# Interface substitutions in a minibinder against a DUF3617 family protein

The starting design was a 71-residue helical minibinder, modelled against a DUF3617 family protein from Rhodobacterales. Nothing was tested in the laboratory: all structures and effects on binding were computed.

Target sequence, possibly a single domain: MRRTMSCLLMCLLASPAFAGPFDGRWELDPASCGAVYSEARVAIADDRIGFVESACRLTNPTAIRGMDSAVLYDMECSGEGMMECSGEGMTWSERILLARDGEAGLLIYSRGFASRRQRCPES

Starting binder sequence: QSYEEVIALAKSLIKDMKKYIEQKDYHSVFKLENEKYPPVALASVTNPEIRELAKQLRRLIIKARALENAQ

Folding the sequences together gives this model.
Amino acid sequence: MRRTMSCLLMCLLASPAFAGPFDGRWELDPASCGAVYSEARVAIADDRIGFVESACRLTNPTAIRGMDSAVLYDMECSGEGMMECSGEGMTWSERILLARDGEAGLLIYSRGFASRRQRCPES
Amino acid sequence: QSYEEVIALAKSLIKDMKKYIEQKDYHSVFKLENEKYPPVALASVTNPEIRELAKQLRRLIIKARALENAQ
Repeated sequence: MRRTMSCLLMCLLASPAFAGPFDGRWELDPASCGAVYSEARVAIADDRIGFVESACRLTNPTAIRGMDSAVLYDMECSGEGMMECSGEGMTWSERILLARDGEAGLLIYSRGFASRRQRCPES
Repeated sequence: QSYEEVIALAKSLIKDMKKYIEQKDYHSVFKLENEKYPPVALASVTNPEIRELAKQLRRLIIKARALENAQ
């Protein structure tokens, strides 16, 4: 029984795969999870959050006292379209609060409005 | 809500959002998104006409966000 411990050690060094607390594909209705197009789809991976026709970066994560499931971020986005005079795409920034609502729920609060998504299964 | 009702809602939203953007009233665009857009978003998954209207609405909302941020 030789060399099996060496393989285990190399697998441990290969890199941990872990998901951030909000990572996933999220939908208003889980029936939409398999659709090619879904207007309400939110996709989160690490510091990136994607909406239909826009892509954003999440920065400056801030914990909220007494709200272990929530993180406040700065969000910097670009979307489809052009600013009139510059020829650049549409860009904006805003504050966004993301919170887990159990295993399957994501709460999104931004611009004074809240919405909820449900987790899609892993593919 | 029938697809005909959702089509009418989406067309009304497009008209109202264009008006609010012209007036630089971006908060009213976001209020309409919060209050009235979800039925359009859900129906757009299965109905191609509603999907095209939803794309127009999404672009108006994105434009409003960008214009507000630039103020």

The binder met the target through helices 2 and 3. On helix 2, H27, F30, K31 and N34 gathered around target F113, while Y37, A41, L42 and V45 lay against target loop residues L28, S38 and E39. On helix 3, R58 formed a salt bridge with target E39, and R59 with target E53 and E80. Further along, I62, R65 and N69 contacted target W92, and E68 paired with target R111.

Each mutant was made from, and compared with, the best design so far, called the template. Residues belong to the binder unless marked as the target's.

## The acidic patch and the surface around target W92

R58K was predicted to bind more weakly than the starting design. Lysine touched target E39 and E53 but lost arginine's salt bridge to E39. The R59 bridge to target E80 also disappeared, as did the packing of I62 and K63 against target M90. Arginine's broad guanidinium group may have held helix 3 in a way that charge alone could not.

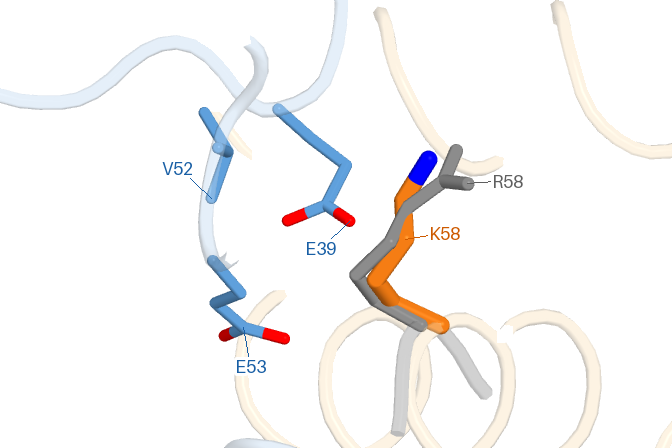
R58K near target E39, V52 and E53, with the old side chain in gray, the new one in orange and target residues in blue. Here and below, any dashes link polar atoms that lie close in one sampled model; some don't hold up in repeat predictions, and the text doesn't count them.

With N34F, Y37H, L42E and R65W together, computed binding went down. The original residues had contacted target F113, E39, L28, W92 and R111. The mutant could not be placed reliably on the target, so no new contacts were available to explain the decline.

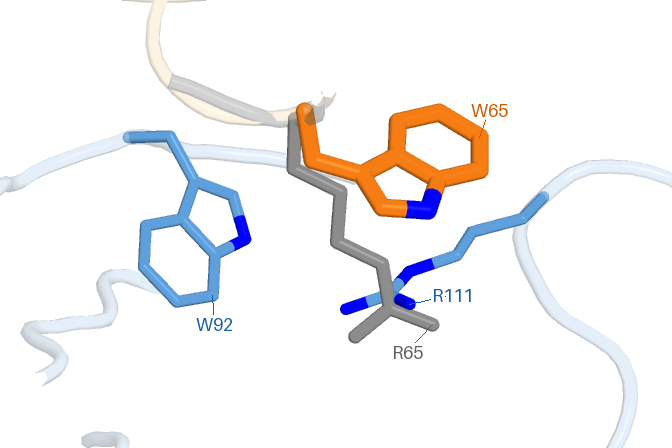
R65W beside target W92 and R111.

The combination of F30V, V45M, I62R and N69S left predicted binding about the same and was not kept. R62 formed a salt bridge with target E53 and a hydrogen bond to the backbone of target E80, while R58 gained polar contacts with target Y37 and E53. However, positions 27, 30 and 31 lost target F113, and L42 lost target L28. Gains on helix 3 may have offset losses on helix 2.

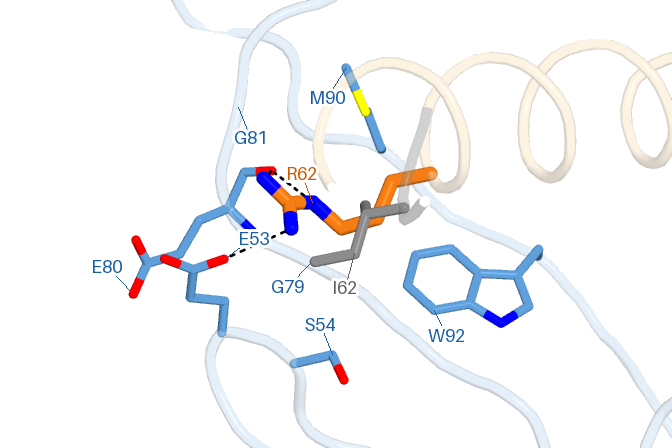
I62R among target E53, G79, E80, M90 and W92.

Y37F with N69S was predicted to stabilize the complex, and this mutant became the template. F37 still rested on target E39, without tyrosine's hydrogen bond. S69 retained contact with target W92 and the backbone of target S93, but gave up asparagine's other hydrogen bond to that serine. R59 also lost its bridge to target E80. These losses did not explain the gain, and neither substitution was tested alone.

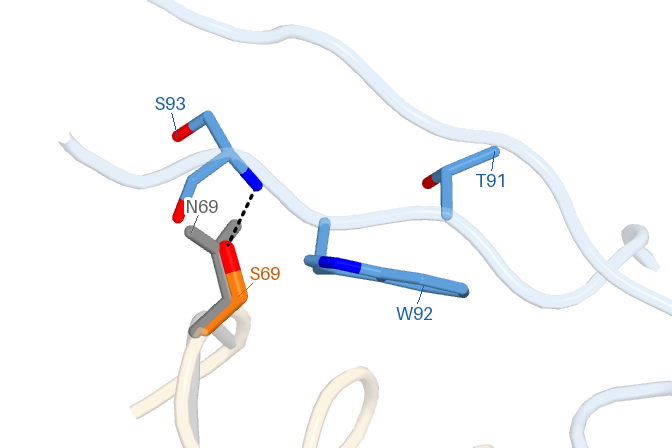
N69S beside target T91, W92 and S93.

A70K made no appreciable difference to computed binding, and the template stayed as it was. Alanine had lacked a steady partner, whereas lysine reached target M83, and I62 picked up target G79. This extra packing apparently contributed little.

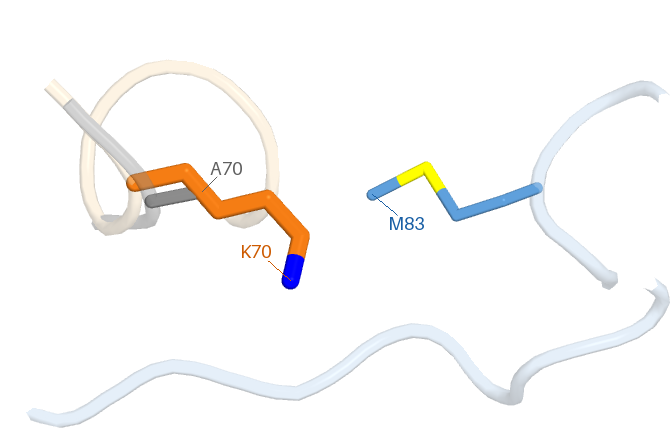
A70K next to target M83.

A mutant carrying F30V, R58E, R65G and A66S was predicted to bind far more weakly. No dependable binding arrangement emerged. In the template's geometry, E58 would have faced the like-charged target E39, and glycine would have removed the packing of R65 against target W92 while loosening the helix. Both were plausible causes, but could not be separated from the accompanying substitutions.

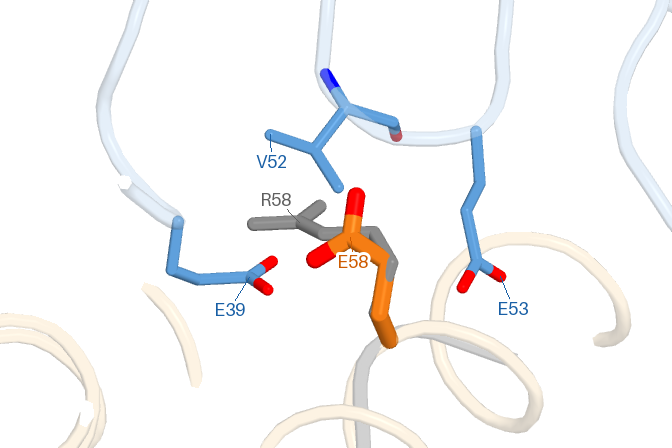
R58E laid onto the template's pose, near target E39, V52 and E53.

Computed binding also fell sharply with A41H and R58Y. The larger H41 hydrogen-bonded to target E39 and touched target L28, S38 and A40. Y58 lay against target V52 and E53 and hydrogen-bonded to target S54, but the salt bridge to target E39 was gone. V45 lost target S38, and I62 lost target E53. The new contacts seemingly could not replace those they displaced.

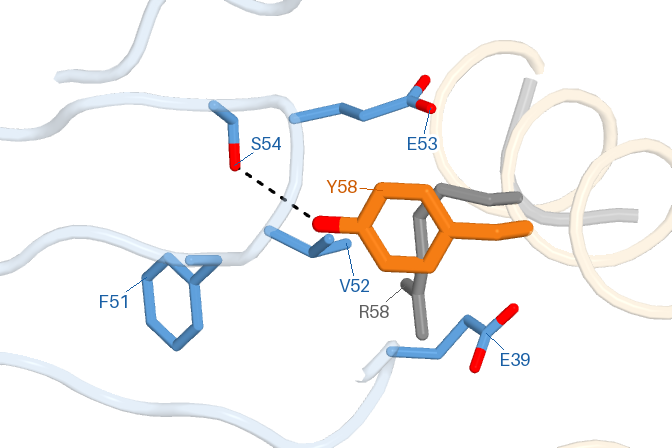
R58Y among target E39, V52, E53 and S54.

## Target F113, R111 and the end of helix 3

N34H was predicted to bind more tightly and was carried forward. Histidine preserved the packing against target F113 and added a hydrogen bond to the backbone of target A114. Because it was the only substitution, the gain could be assigned to it. The imidazole ring probably suited this site by offering both a flat face and polar nitrogens to the target strand.

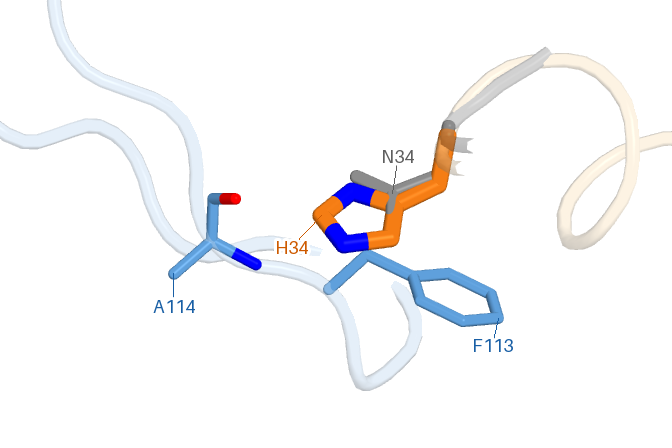
N34H beside target F113 and A114.

Together, H34V, K55W, I62W and R65M were predicted to destabilize the complex severely. The binder's position became uncertain. Valine could not supply histidine's side-chain hydrogen bond, and the tryptophans may have crowded the sites near target Y37 and W92, although no individual cause was isolated.

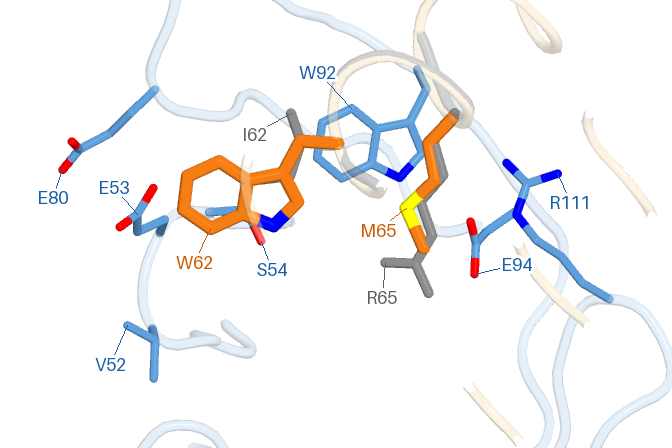
I62W and R65M laid onto the template's pose, near target E53, W92, E94 and R111.

A70K, now made in the H34 template, again left computed binding essentially unchanged and was not retained. Lysine reached target M83 as before, this time joined by L67. Added contact with this loop methionine thus appeared insufficient in either background.

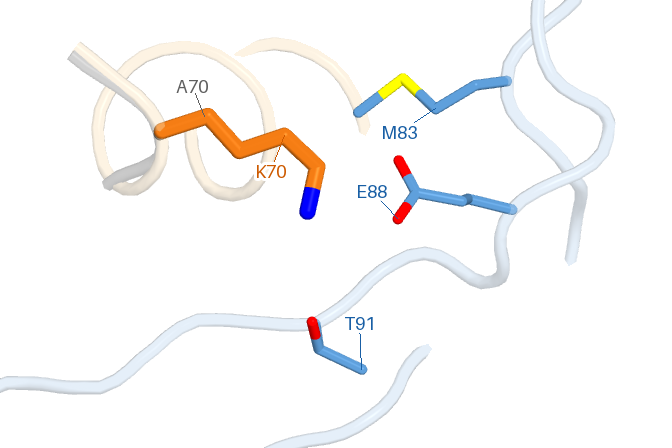
A70K near target M83, E88 and T91.

The mutant combining I62V, R65M, L67F and S69A lowered computed binding. V62 kept target W92 but no longer reached target E53, G79 or M90. M65 and A69 preserved their predecessors' packing, while F67 found no steady partner. Target R111 exchanged its salt bridge with E68 for one with E33. Reduced coverage at position 62 was one possible cause among these changes.

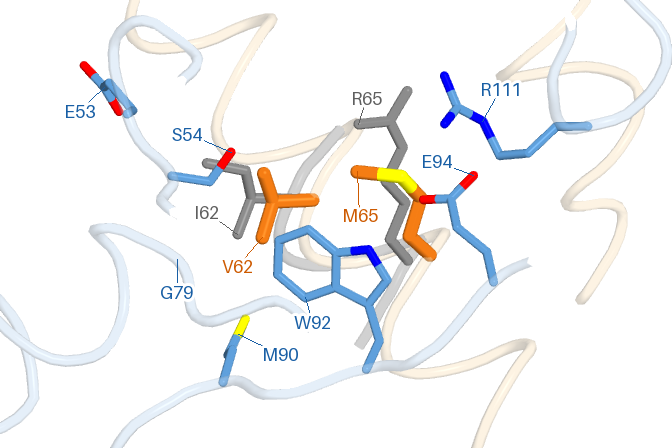
I62V and R65M among target E53, M90, W92 and R111.

E68D was predicted to be neutral, and glutamate remained in the template. The shorter aspartate still formed the salt bridge with target R111, suggesting that either acidic side chain could serve.

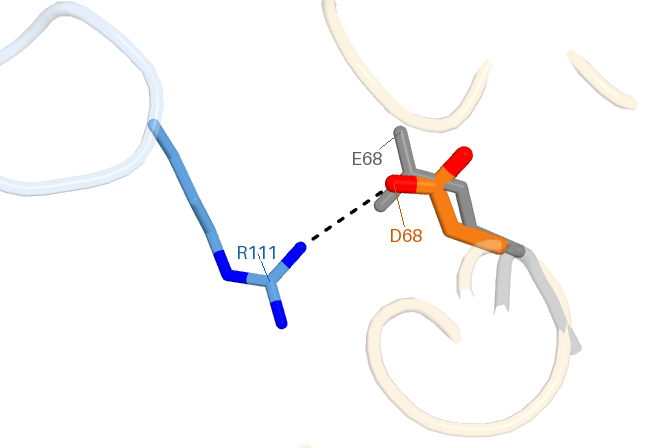
E68D beside target R111.

H27F likewise had little effect on predicted binding and was not adopted. Phenylalanine lay against target F113 as histidine had, so this position appeared to accept either ring.

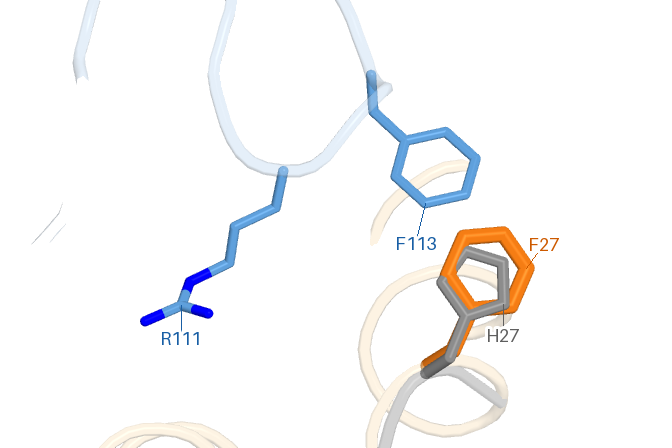
H27F near target R111 and F113.

## The flanking loops and the target W92 strand

Y3D with L42K was predicted to weaken binding. Position 3, on helix 1, had no steady target contact before or after. K42 gave up leucine's packing against target L28 and only grazed target D29, while V45 lost target S38. Replacing a hydrophobic contact with a charged side chain was the likelier cause, though it was not tested separately.

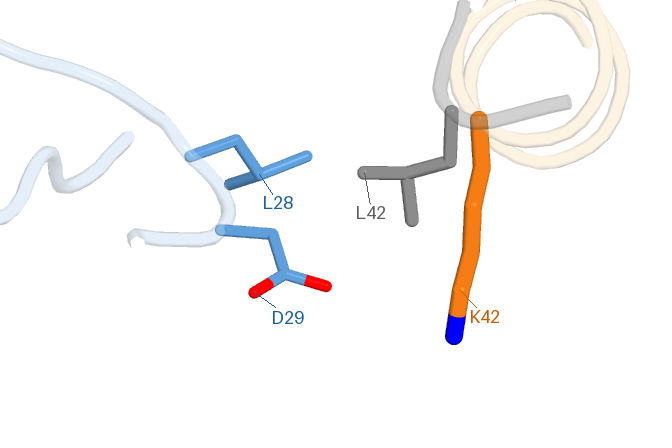
L42K near target L28 and D29.

With Y3D, L57V, I61A and A70K, computed binding went up, and all four entered the template. K70 and L67 touched target M83, and K70 now also formed a salt bridge with target E88. Positions 3, 57 and 61 had no steady contact with the target in either design. Since A70K alone had twice been neutral, the other substitutions may have adjusted the helices so that lysine could reach the glutamate, but the gain belonged to the combination.

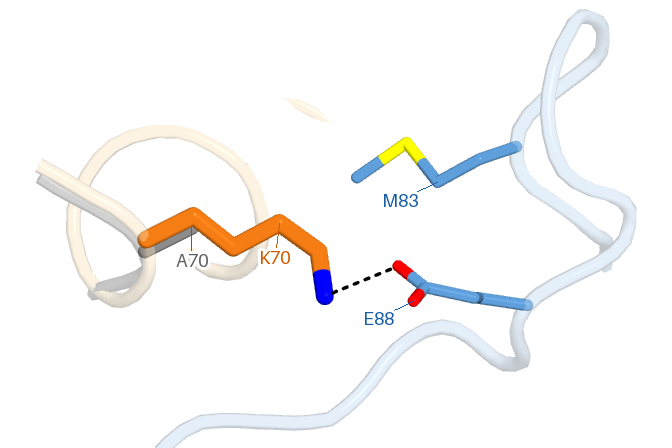
A70K beside target M83 and E88.

R65V alone was predicted to destabilize the complex greatly and was discarded. In the template, R65 lay against target W92 and R111 and formed a salt bridge with target E94, despite the nearby positive charge of target R111. With valine, no reliable complex was obtained. A short, branched side chain probably could not span this surface, and valine is also less favorable in a helix.

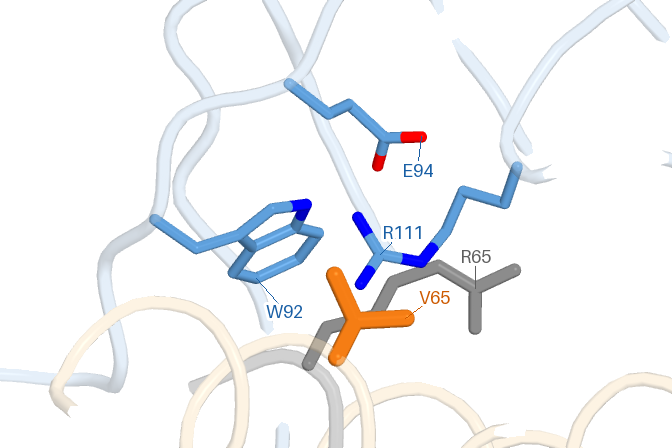
R65V near target W92, E94 and R111.

## The whole interface

The best design carried Y3D, N34H, Y37F, L57V, I61A, N69S and A70K. It was predicted to bind far more tightly than the starting design, with a confidently modelled interface.

Final binder sequence: QSDEEVIALAKSLIKDMKKYIEQKDYHSVFKLEHEKFPPVALASVTNPEIRELAKQVRRLAIKARALESKQ

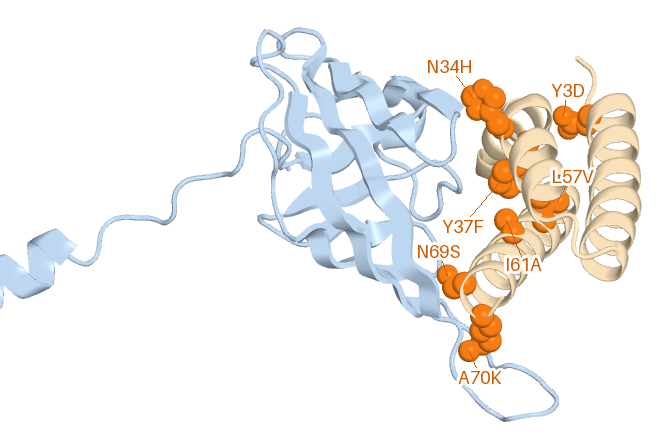
The final complex, with the target in pale blue, the binder in pale orange and the side chains that differ from the start as orange spheres.

On helix 3, the predictions favored long, basic side chains facing the target's glutamates. The clearest cases were R58 at target E39, where even lysine fell short, and R65 across target W92, R111 and E94. R59 paired with target E53 but was never varied, and K70 at target E88 was favored only in combination. Isoleucine suited position 62, between target E53, M90 and W92, although arginine was tolerated there in one combination. Either acid served at position 68, and serine at position 69 was favored together with F37.

On helix 2, the predictions favored rings around target F113, with histidine or phenylalanine at position 27 and histidine at position 34. The final model retained the packing of H34 but not its hydrogen bond, leaving that bond's importance uncertain. Leucine at position 42 maintained the hydrophobic contact with target L28.

The changes to avoid were chiefly replacements of R58 or R65, since every mutant containing one lowered computed binding. Charge at position 42, and valine or tryptophan at position 62, also appeared unfavorable, though only on the evidence of combined substitutions.